Q: The target is an HMA domain-containing protein from Burkholderiaceae: MKKFCVLCSSLQTSVPDDLIDQLRTLPGVQLNRVVSGTVSVYFDGTEADLLTLLAETGWSAFHVRVSQSRTYRLL

The starting minibinder is: QRFVLELDDDILIFVEIIELVAESGNYRDYMLRVTIRSKDGKFPPVTYTMMMRVAKNASEEEIRETAIFLVDIVVDLLEEQQ

All structures and effects on binding here are computational predictions, not measurements. In the first trial, what do the binder mutations F3V/D76Q/E79Y do?

A: Predicted binding is about the same, so the start remains the running best. Val3 only grazes target Leu74, where Phe3 packed. Both helix mutations give up salt bridges to target Arg70, but new contacts may compensate: Tyr79 rests against that arginine, and Gln76 hydrogen-bonds to the backbone of target Gln68.

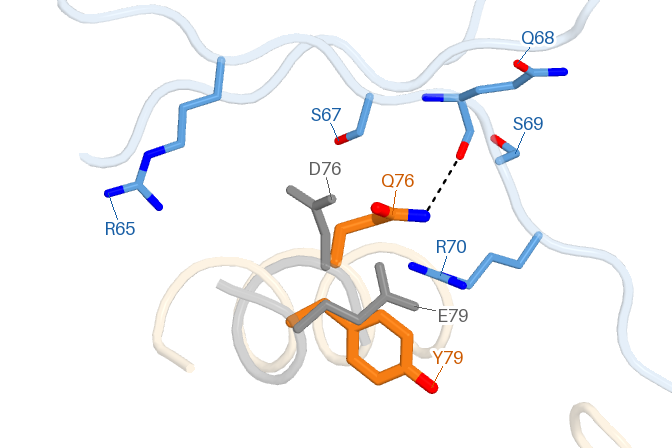
D76Q/E79Y near target Gln68 and Arg70, with old side chains gray, new ones orange and target residues blue. Throughout, dashed lines are the polar contacts of just the one model drawn; the text counts only contacts that most of the models share.

Q: What about L5P/E62D/D76Q?

A: It comes out behind in the prediction, with no reliable placement of the binder. Leu5, in the binder's first strand, lay against target Tyr72 and Leu74. Proline might distort that strand, though its effect can't be separated from the others.

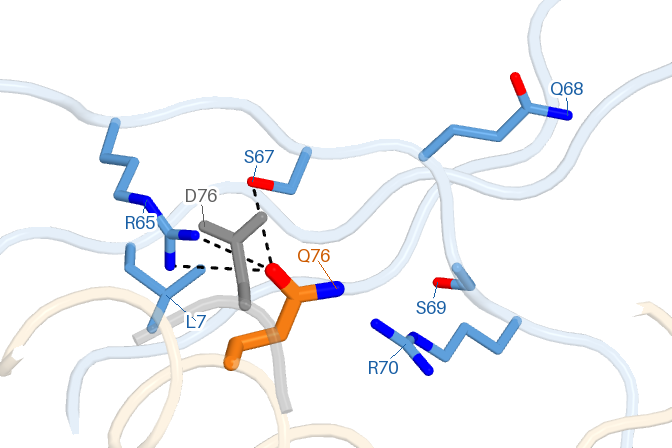
D76Q near target Ser67 and Arg70.

Q: And V4I/D9Q?

A: The prediction hardly moves, and neither is kept. Ile4 preserves valine's backbone hydrogen bond and packing with target Leu75. In the binder's loop, Gln9 loses aspartate's salt bridge to target Arg73, suggesting that bridge is dispensable.

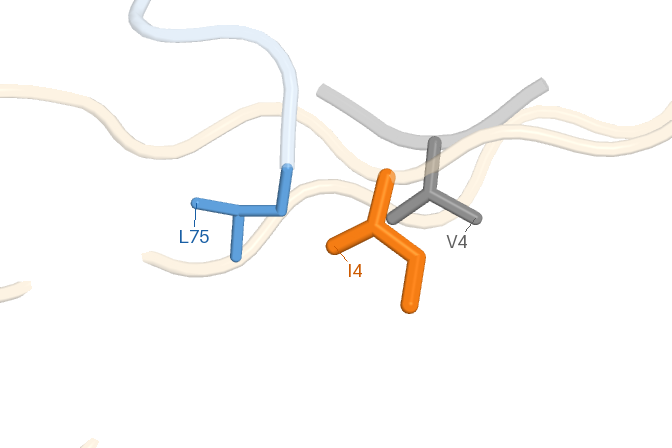
V4I beside target Leu75.

Q: How does F69L/I73V/D76V fare?

A: Predicted binding is far stronger, making this the running best. On the binder's helix, Leu69 keeps phenylalanine's contacts with target Val35, Thr38 and Ser40, leaves Cys5 and Val39, and reaches Arg33. Val73, like isoleucine, meets target Leu7 and Thr38. Val76 gains packing on target Arg65 and drops the salt bridge to target Arg70, which binder Asp8 picks up. Compact hydrophobic side chains may fit these target strands better.

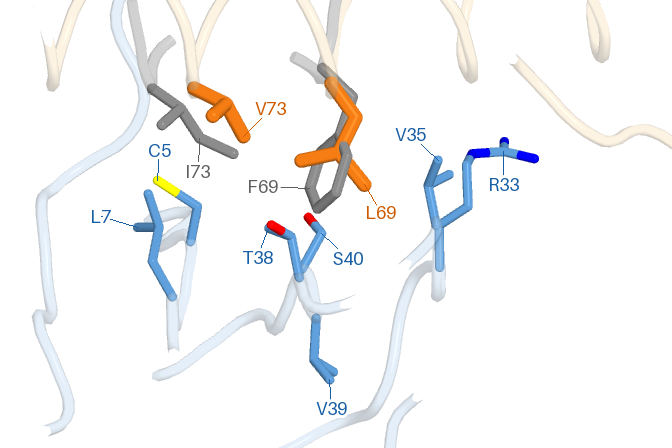
F69L/I73V with target Leu7, Val35, Thr38 and Ser40.

Q: What does T66E/V76Q do to that design?

A: It weakens predicted binding. Glu66 trades threonine's packing on target Val35 for a salt bridge to target Arg33. Gln76 leaves target Arg65 and hydrogen-bonds to Ser67 and the Gln68 backbone, while binder Leu69 loses target Thr38. The polar gains apparently don't repay the lost packing.

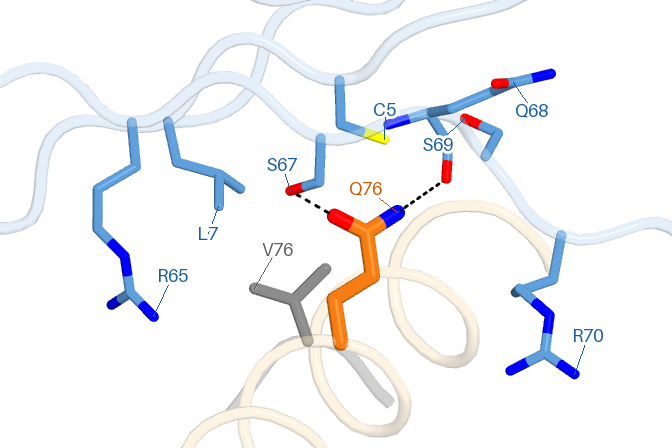
V76Q with target Arg65, Ser67 and Gln68.

Q: And L7D/T66V/E80W?

A: This trial falls behind in the prediction. Binder Asp7 forms a salt bridge with target Arg70, where leucine packed, and binder Asp8 loses its own. Val66 shifts from target Val35 to Arg33. Trp80 spreads over target Leu7, His63 and Arg65 but cannot keep glutamate's salt bridge to Arg65. No single cause is isolated.

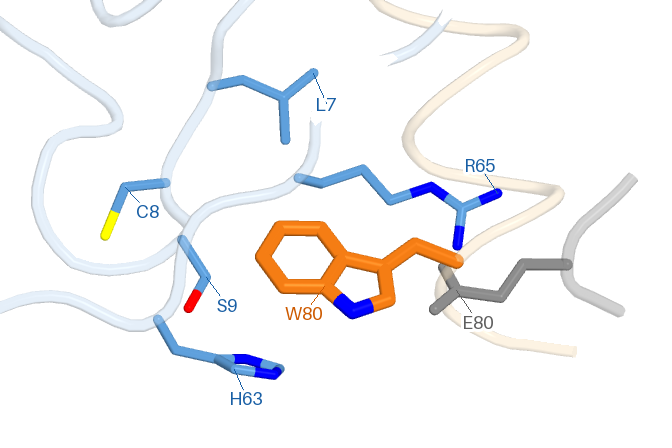
E80W with target Leu7, His63 and Arg65.

Q: What happens with F3I/L70R/D72Y?

A: Predicted binding is far weaker, and the binder's position becomes uncertain. Previously, Phe3 touched target Leu74, Leu70 touched target Val35, and Asp72 hydrogen-bonded to target Ser69, Tyr72 and the Arg70 backbone. A charge on a hydrophobic patch and a bulky ring in a polar network are both plausible culprits.

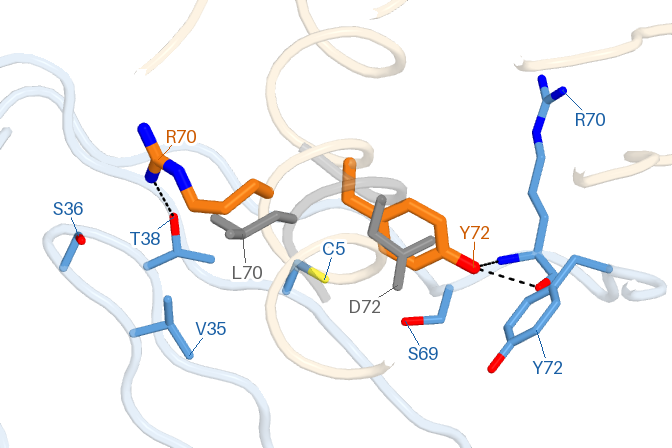
L70R/D72Y with target Val35, Ser69, Arg70 and Tyr72.

Q: How about N26T/E61R?

A: It comes out about level in the prediction and isn't kept. Neither the loop position, 26, nor the helix position, 61, touches the target consistently before or after.

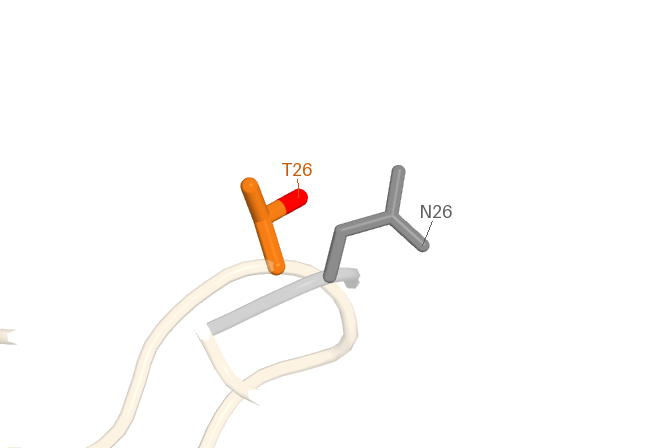
N26T, with no target residue close enough to draw.

Q: What does E6D/L70F do?

A: Predicted binding weakens. Asp6 retains the backbone pairing with target Arg73 but loses the salt bridge, presumably because it is shorter than glutamate. Phe70 sits on target Val35 as leucine did, while binder Asp72 loses its hydrogen bond to the target's Arg70 backbone. Either mutation could be responsible.

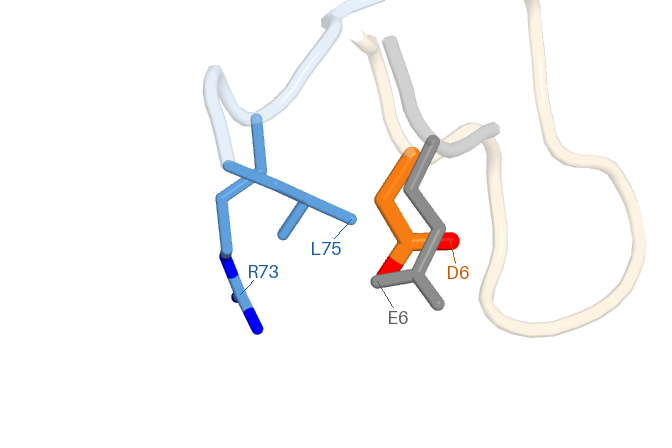
E6D with target Arg73 and Leu75.

Q: And I68K alone?

A: Predicted binding is essentially unchanged, so Ile68 stays. Lysine gives up this helix position's packing against target Tyr72, which suggests the contact contributes little.

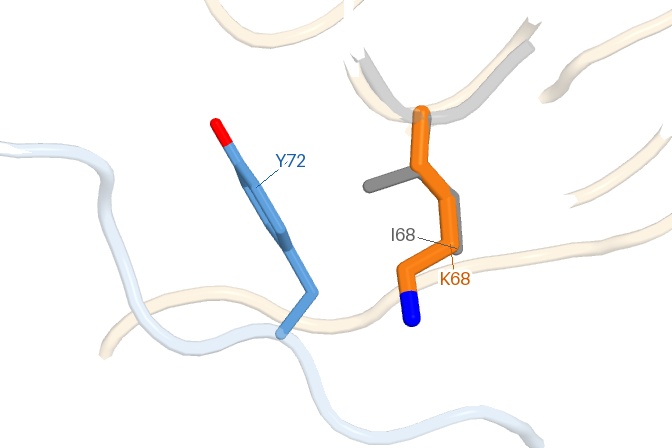
I68K beside target Tyr72.

Q: What about T66S?

A: It comes out ahead in the prediction and joins the running best. Serine lacks threonine's methyl group yet still meets target Val35. Binder Met52 now reaches that valine too, while Leu69 leaves target Arg33. The smaller side chain may let the binder settle more comfortably.

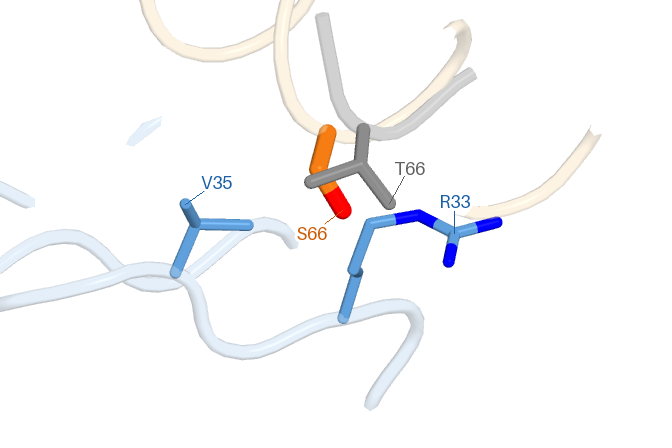
T66S with target Arg33 and Val35.

Q: How does R64L/E65Q fare?

A: Predicted binding is stronger, and both helix mutations carry forward. Gln65 packs against target Arg33, which glutamate only brushed. Leu64, like arginine, just skims target Leu74, and binder Met52 loses target Val35. The new packing may help, but neither mutation is tried alone.

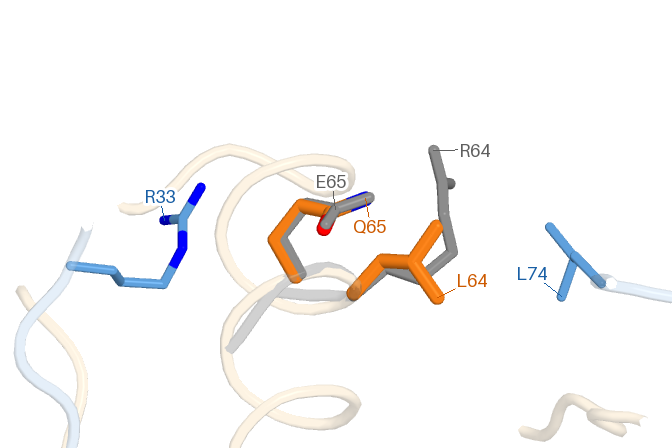
R64L/E65Q with target Arg33 and Leu74.

Q: And Y27K/V75I?

A: The prediction is roughly a tie, so the running best stands. Position 27 makes no lasting target contact either way. Ile75 keeps valine's packing on target Arg70 but not Tyr72. Elsewhere, binder Asp8 loses its salt bridge while Met52 and Val73 gain packing, perhaps balancing out.

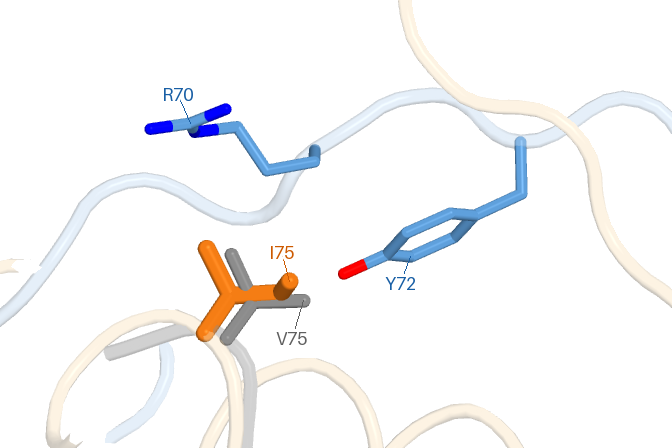
V75I with target Arg70 and Tyr72.

Q: What comes of M51D/D72Q/V75E?

A: It lands far behind in the prediction. Strand position 51 loses its backbone hydrogen bond to target Ser36. Gln72 still bonds to target Ser69, but exchanges aspartate's bonds to target Tyr72 and the Arg70 backbone for one to the Gln68 backbone. Glu75 adds a salt bridge to target Arg70 and a hydrogen bond to Tyr72 without rescuing the design. Both trials replacing Asp72 fare very poorly, hinting that it matters, though neither isolates it.

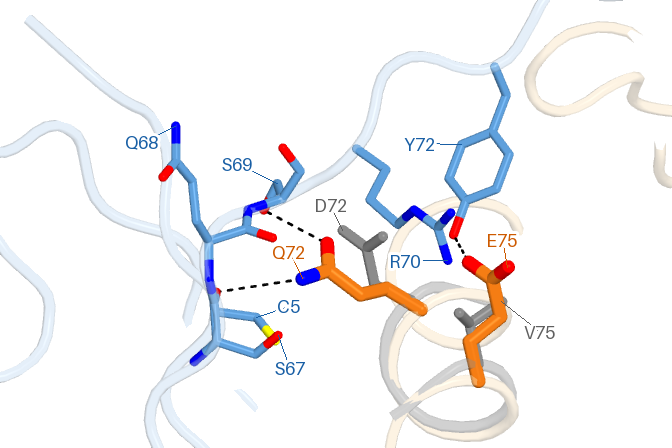
D72Q/V75E with target Gln68, Ser69, Arg70 and Tyr72.

Q: What about the reversal L69F?

A: Predicted binding is weaker. Phenylalanine adds contacts with target Cys5, Arg33 and Val39, but binder Ile68 and Val71 lose target Tyr72, and Val75 loses target Arg70. The ring may nudge the helix away from that target loop. This single mutation suggests leucine contributed to the earlier gain from F69L/I73V/D76V.

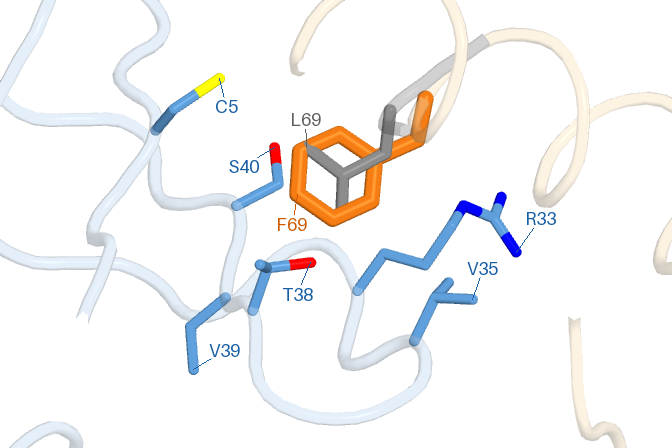
L69F with target Cys5, Arg33, Val35 and Val39.

Q: And R53A/I68Q/L69F?

A: That makes predicted binding far weaker. Strand position 53 loses its backbone hydrogen bond to target Ser36, Gln68 leaves target Tyr72, and Phe69 again spreads across the target's strands. Binder Gln65 and Val75 also lose packing. The drop exceeds that of L69F alone, so R53A, I68Q or both probably add to it.

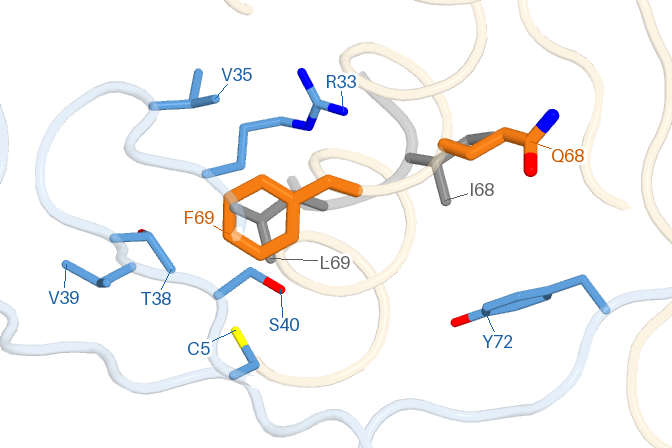
I68Q/L69F with target Val35, Thr38, Ser40 and Tyr72.

Q: Which design is best overall?

A: The one carrying R64L/E65Q/T66S/F69L/I73V/D76V, which comes out far ahead of the start in the prediction, with a confidently modelled interface. Its sequence is: QRFVLELDDDILIFVEIIELVAESGNYRDYMLRVTIRSKDGKFPPVTYTMMMRVAKNASEEEILQSAILLVDVVVVLLEEQQ

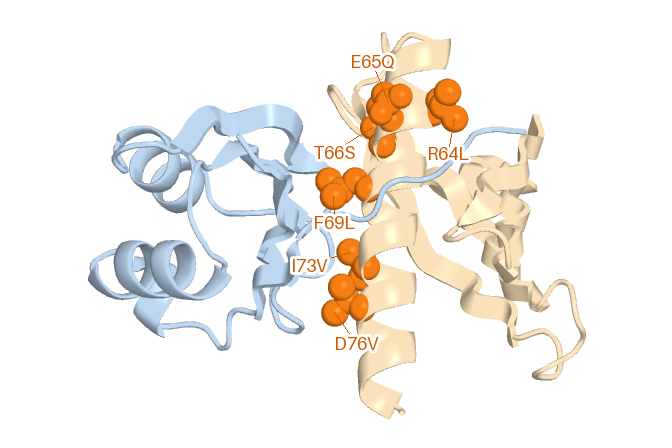
The final complex, with the target pale blue, the binder pale orange and side chains that differ from the start as orange spheres.

Q: So what does this target want from a binder?

A: The predictions favor a strand and a helix working together. On the binder's strand, Val4 and Glu6 pair backbones with target Leu75 and Arg73, and glutamate has the reach for a salt bridge. Hydrophobic binder residues at 3, 5 and 7 cover target Tyr72 and Leu74.

On the helix, they favor modest side chains facing target Val35 and Thr38. The clearest preferences are serine over threonine at 66 and leucine over phenylalanine at 69. Leu64, Gln65, Val73 and Val76 are supported only in combinations. The best design also keeps Asp72's hydrogen bonds to the target loop, backbone bonds from 51 and 53 to target Ser36, and acidic partners for target Arg33, Arg65 and Arg70.

The predictions disfavor an aromatic ring at 69 despite its extra contacts. Less certainly, since these come with other mutations, they argue against proline in the first strand, shortening Glu6, replacing Asp72, or putting a charge at 66 or 70 beside target Val35.